# Nanobody replacements at the interface with a Cereibacter histidine kinase

The target is a signal transduction histidine kinase from Cereibacter, and the sequence used here may represent a single domain of it.

Target sequence: MEQTQENRTRVLVVDDQYLIAMDLVCMLEQLGYSPVGPAASVAEALATLARDGADLALLDETLAGESALPVAMRLQEQGIPFVVVSGHVRSISGNPLLQAARRLEKPLTNKRLAETLMLLRDARK

The site spans helical residues around Q76, L97–A100 and T116–A123, the strand residues F82 and V83, and loop residues including P81, R90, G94–P96 and R102. The binder is a nanobody (VHH) of 118 residues, numbered sequentially along the chain rather than by an antibody scheme.

Starting design: QVQLVEYGGGSVQAGGYLRLSCVASGSISRLNYMGWYRQAPGKERELVASIYSDGDINYADSVKGRFTISRDNAKNTVYLQMNSLKPEDTAVYYCAAAKIEYPPTVYWGQGTQVTVSS

All structures and binding effects described here are computed, and none has been measured.

In the starting design, CDR3 residues Y102, P103, P104 and V106 lie against the target. Binder Y33 in CDR1, Y52 in CDR2 and several framework residues meet the target between I92 and A100. Replacements always refer to the binder, and each mutant is built on and compared with the baseline, the best design so far.

## 1. E101G+P103I

The E101G+P103I mutant is predicted to be a better binder than the starting design. Both positions lie in CDR3. Binder E101 has no stable contact, whereas G101 forms backbone hydrogen bonds with target A100 and R102. At binder position 103, proline rests on target Q76 and F82, and isoleucine moves to G79 and P81.

The neighbouring residues also adjust. Binder Y102 gains a backbone hydrogen bond with target F82, and binder I100 settles against target A100 and R102, while binder Y33 loses its contact with A100. Removing the proline ring may free the loop to pair with the target backbone, although the effects of the two replacements cannot be separated. Both are carried forward as the new baseline.

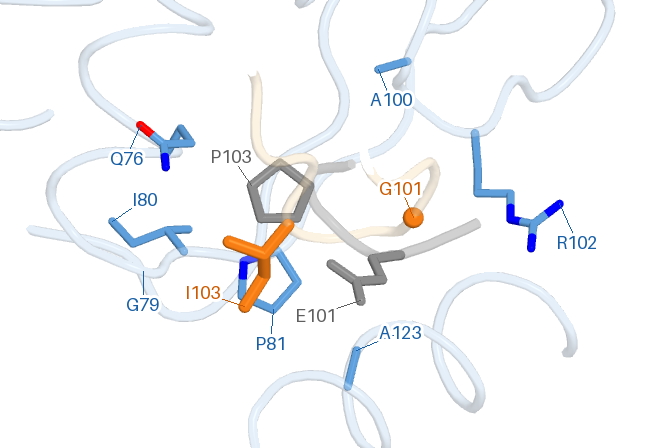
Close-up of P103I and E101G with target Q76, G79, I80, P81, A100, R102 and A123, showing old side chains in gray, new ones in orange and target residues in blue. Only one of the repeated predictions is pictured each time, with dashes for its possible hydrogen bonds; the text follows the consensus of the predictions, so the two can differ.

## 2. A96W+Y102D+P104Q

It would seem that A96W+Y102D+P104Q leaves predicted affinity much lower, and the mutant cannot be placed reliably on the target. In the baseline, binder A96 only grazes target P96. Binder Y102 lies against target V83, R102, L119, L120 and A123, and binder P104 against F82, L97, A100 and A101. These surfaces are largely nonpolar, so aspartate and glutamine probably suit them poorly, and tryptophan may be too large for position 96. The baseline is kept.

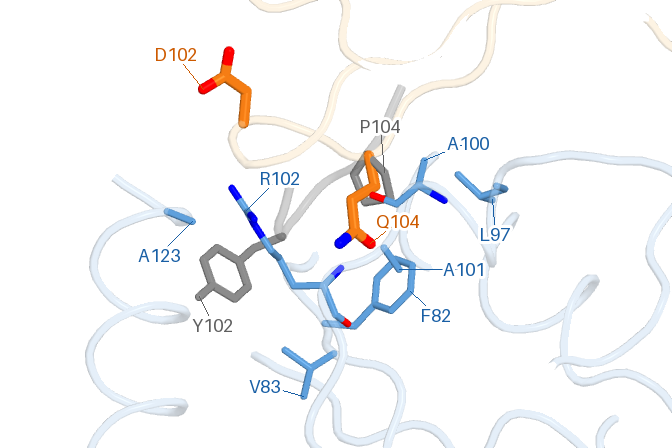
Y102D and P104Q, with the mutant laid onto the baseline pose, beside target F82, V83, L97, A100, A101, R102 and A123.

## 3. Y52H+Y102R

For the binder carrying Y52H+Y102R, the modelled association is disfavored relative to the baseline. In CDR2, Y52 hydrogen bonds to target R90, whereas histidine only brushes target Q99. Arginine at binder position 102 keeps the backbone bond with target F82 and the contacts with L120 and A123. It also reaches P81 and hydrogen bonds to the L120 backbone, but gives up V83, R102 and L119.

Binder G101 loses its backbone pairing, and binder I100 leaves target A100. New contacts from binder I103 to target I80 and from binder P104 to target Q76 apparently do not compensate. The mutant is discarded.

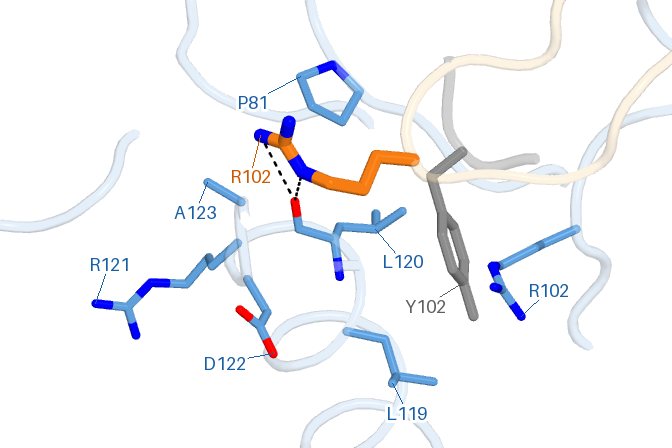
Y102R with target P81, R102 and L119–A123.

## 4. Y52W+G101L

For Y52W+G101L, the predicted verdict is strongly unfavorable, with no dependable binding geometry. Tryptophan lacks the hydroxyl with which binder Y52 can hydrogen bond to target R90. Leucine adds a branched side chain where binder G101 pairs with the backbone of target A100 and R102. Either change could disturb the fit, and neither is retained.

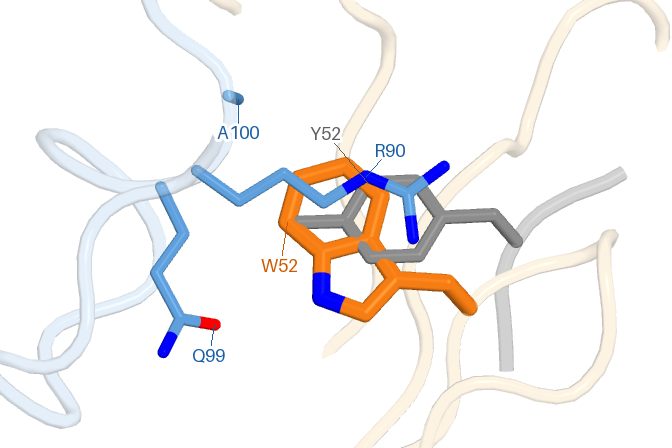
Y52W with target R90, Q99 and A100.

## 5. Y52F+Y102R+I103L

Introducing Y52F+Y102R+I103L is expected to lower binding sharply, and the position of the binder becomes uncertain. Phenylalanine at 52 cannot hydrogen bond to target R90, and leucine at 103 reshapes the side chain that meets target G79 and P81. Arginine again replaces the ring of binder Y102 with a flexible, charged group, a plausible cost shared with mutant 3. The baseline stands.

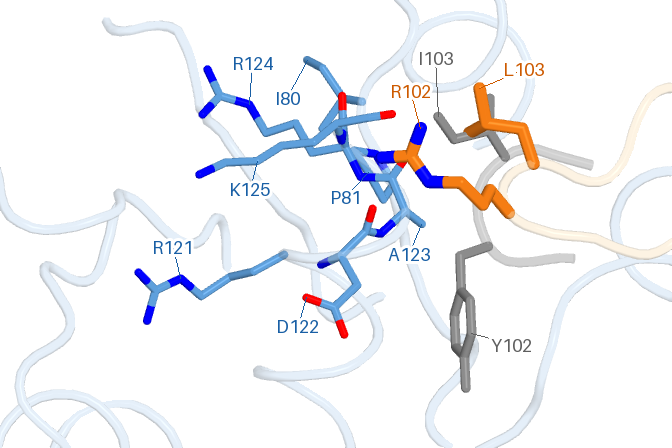
Y102R and I103L, with the mutant superimposed on the baseline pose, beside target I80, P81 and R121–K125.

## 6. A98I+I103M+V106I

The next mutant is A98I+I103M+V106I. It is predicted to hurt binding severely and yields no trustworthy complex. In the baseline CDR3, A98 lightly touches target A100, I103 meets target G79 and P81, and V106 sits on target P96 and L97. All the replacements remain hydrophobic but are larger or longer, which suggests that shape matters as well as nonpolar character. None is kept.

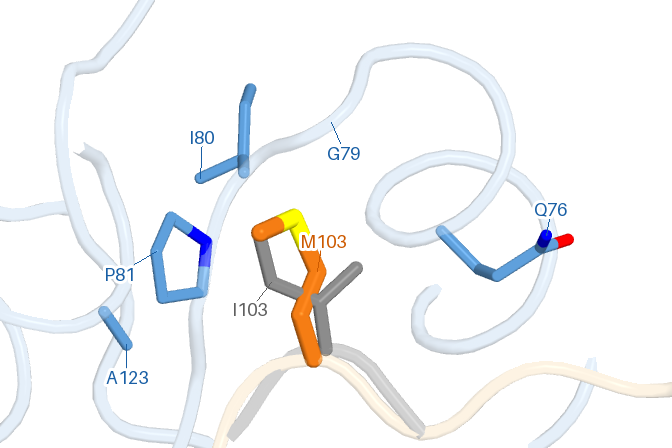
I103M with target Q76, G79, I80, P81 and A123.

## 7. G101Y+Y102E

The G101Y+Y102E mutant is modelled as a far worse binder than the baseline, without a well-defined pose. An aromatic ring is added where binder G101 bonds to the target backbone, and the ring at binder position 102 is removed. Glutamate would put a negative charge near target V83, L119 and L120, where shedding its water is likely to be costly despite the nearby target R102. The baseline is unchanged.

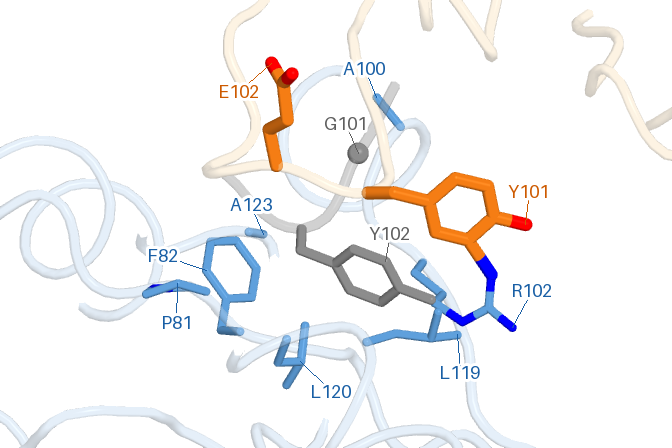
Y102E and G101Y with target P81, F82, A100, R102, L119, L120 and A123.

## 8. Y52M+K99R+P104G

Y52M+K99R+P104G appears to leave computed affinity much lower, and no reliable arrangement emerges. Methionine removes the hydrogen bond from binder position 52 to target R90. K99R preserves the charge of a CDR3 residue that scarcely reaches target A100. Glycine at 104 removes the ring that rests on target F82, L97, A100 and A101, and probably loosens the loop as well. These replacements are dropped.

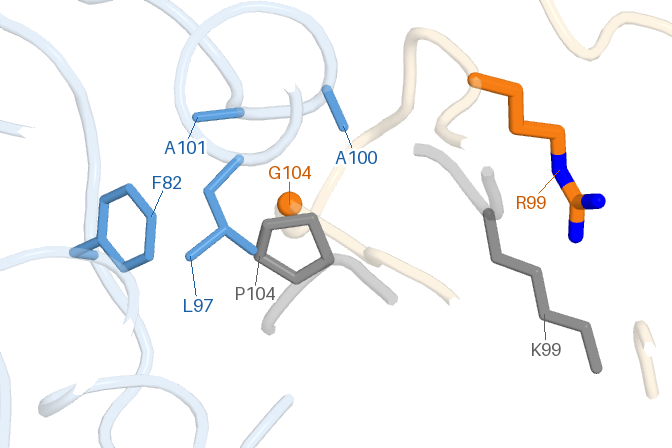
P104G and K99R with target F82, L97, A100 and A101.

## 9. I100T+T105N+V106M

With I100T+T105N+V106M, the predicted association is strongly disfavored, and the binder has no clear placement. Threonine offers less nonpolar surface than binder I100 presents to target A100 and R102. Methionine substitutes a long, flexible chain for the compact binder V106 on target P96 and L97. Binder T105 has no persistent contact to lose, so the flanking changes are the more evident suspects, though none is tested alone. The baseline is retained.

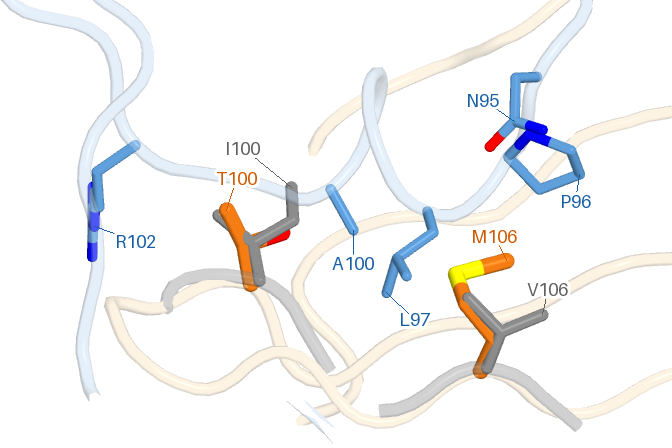
V106M and I100T with target N95, P96, L97, A100 and R102.

## 10. Y52F+Y102T+P104Y

Looking at Y52F+Y102T+P104Y, the computed verdict is highly unfavorable, and the bound geometry is unresolved. Binder position 52 again loses its hydroxyl. Threonine is probably too short to span target V83, L119, L120 and A123 as binder Y102 does, while tyrosine may crowd the surface around target L97 and A100 that accommodates proline. The mutant is not carried forward.

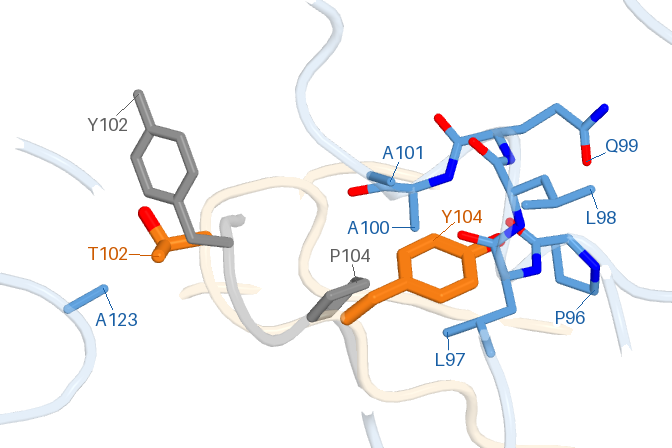
P104Y and Y102T, with the mutant laid onto the baseline pose, beside target P96–A101 and A123.

## 11. N58D+G101E+Y102F

Introducing N58D+G101E+Y102F is predicted to leave binding about where it is. In CDR2, N58 has no steady partner, whereas aspartate forms a salt bridge with target R90. Binder E101 keeps the backbone bonds with target A100 and R102, so this pairing does not require glycine. Binder F102 preserves the contacts of the tyrosine and adds target P81, and binder I103 gains target I80.

The ring at 102 therefore seems more important than its hydroxyl. The added contacts bring no net gain, for reasons the contacts do not reveal, and the baseline stays.

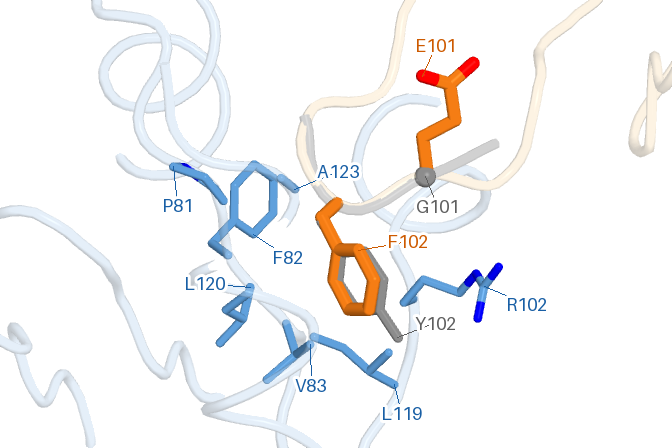
Y102F and G101E with target P81, F82, V83, R102, L119, L120 and A123.

## 12. Y102R+I103L+P104G

Consider next Y102R+I103L+P104G. It is expected to hurt binding greatly, and its docking cannot be established. The replacements alter consecutive CDR3 residues: Y102 against target V83, L119 and L120, I103 against G79 and P81, and P104 against F82 and L97. Exchanging both rings for flexible residues plausibly costs nonpolar contact and loop rigidity together. The baseline remains in place.

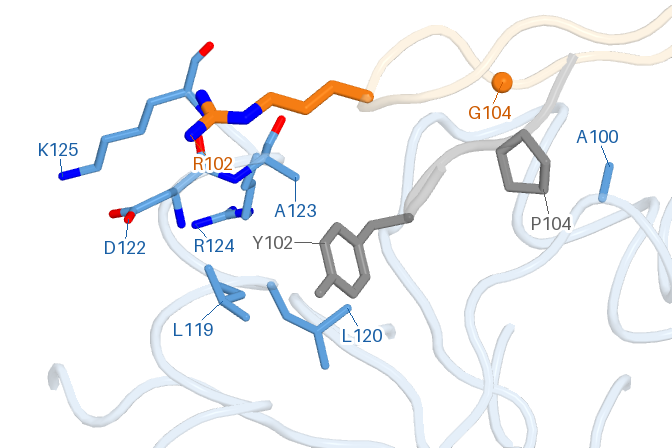
Y102R and P104G, with the mutant superimposed on the baseline pose, beside target A100, L119, L120 and D122–K125.

## 13. S53G+I103S+T105S

The S53G+I103S+T105S mutant is predicted to be a better binder than the baseline. CDR2 position 53 makes no lasting contact as either serine or glycine. Binder S103 gives up the packing of isoleucine on target G79 and P81, only skimming P81 and A123. Binder S105 lightly touches target Q76, whereas threonine has no steady contact.

Between these serines, the backbone of binder P104 gains a hydrogen bond to target Q76. Smaller neighbours may let the proline settle more favorably, but the same bond appears in mutant 3 and cannot by itself guarantee a gain. No single replacement can be credited, and all three enter the new baseline.

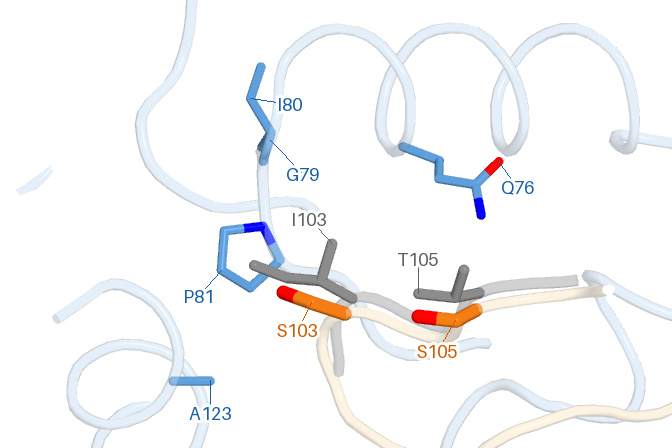
I103S and T105S with target Q76, G79, I80, P81 and A123.

## 14. A98I+S103I

It would seem that A98I+S103I leaves modelled affinity far lower. Binder I98 presses on target P96 and A100, where alanine only grazes A100, and binder I103 recovers its contacts with target G79 and P81. However, binder Y33 loses target P96, binder Y37 trades packing on target G94 for a hydrogen bond to its backbone, and binder W108 loses target N95.

Because an earlier baseline tolerates I103, and A98I also occurs in mutant 6, bulk at 98 may be displacing the binder from this target loop. That remains an inference, and neither replacement is kept.

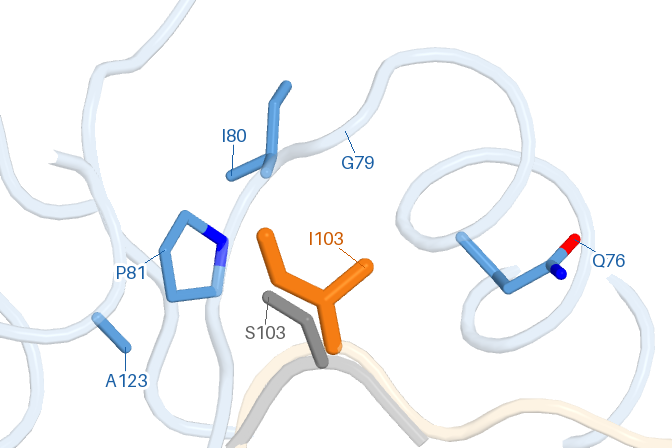
S103I with target Q76, G79, I80, P81 and A123.

## 15. S103D+S105Q

For the binder carrying S103D+S105Q, the computed association is disfavored relative to the baseline. Binder Q105 turns a light touch on target Q76 into a hydrogen bond, while binder D103 loses the slight contacts of serine with target P81 and A123. An exposed hydrogen bond often adds little because it competes with water, and an unpaired charge near these nonpolar residues may be unfavorable. The baseline is kept.

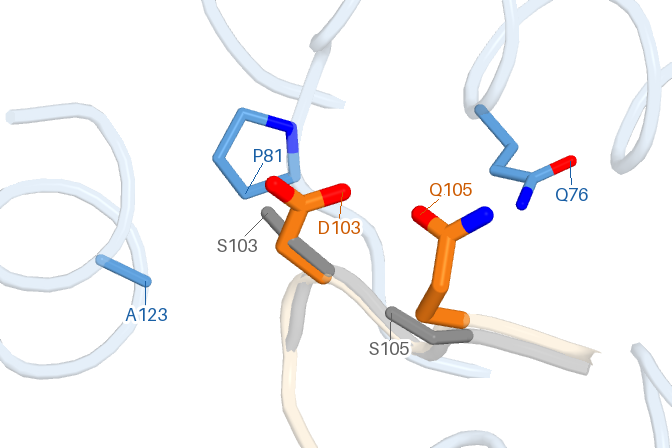
S105Q and S103D with target Q76, P81 and A123.

## Final design and what the target favors

The best design overall is mutant 13, which differs from the start by S53G+E101G+P103S+T105S. It is predicted to bind far better than the starting design, with moderate confidence in the modelled interface.

Final design: QVQLVEYGGGSVQAGGYLRLSCVASGSISRLNYMGWYRQAPGKERELVASIYGDGDINYADSVKGRFTISRDNAKNTVYLQMNSLKPEDTAVYYCAAAKIGYSPSVYWGQGTQVTVSS

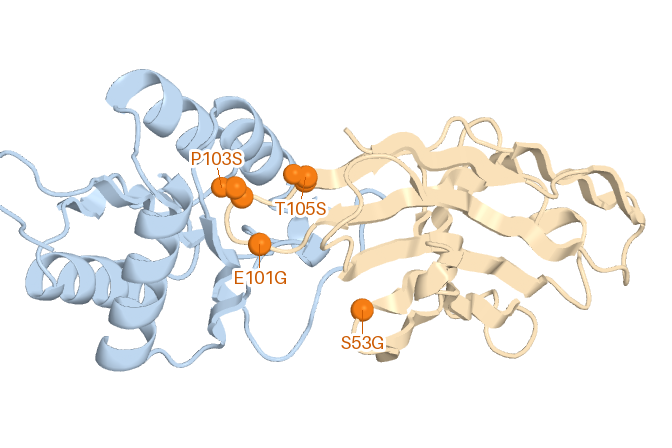
The whole final complex, with the target in pale blue, the binder in pale orange and the side chains that differ from the start as orange spheres.

The predictions favor a CDR3 that combines backbone pairing with closely fitted nonpolar side chains. Binder position 101 pairs with the backbone of target A100 and R102, which both glycine and glutamate can do, and position 102 pairs with target F82. The preferred side chain at 102 is aromatic, tyrosine or phenylalanine, lying against target V83, R102, L119, L120 and A123. Proline is favored at 104, against target F82, L97, A100 and A101, with its backbone bonded to Q76. Binder I100 covers target A100 and R102, and binder V106 covers target P96 and L97. Binder Y33, Y37 and W108 complete the interface at the target G94–P96 loop.

The models also favor small, uncharged residues at binder positions 103 and 105, and alanine at 98. They argue against charged or short side chains at 102, replacement of P104 or Y52, and added bulk at 98 or 106. Because every mutant combines replacements, these preferences are trends rather than isolated effects, and an extra contact alone does not imply stronger predicted binding.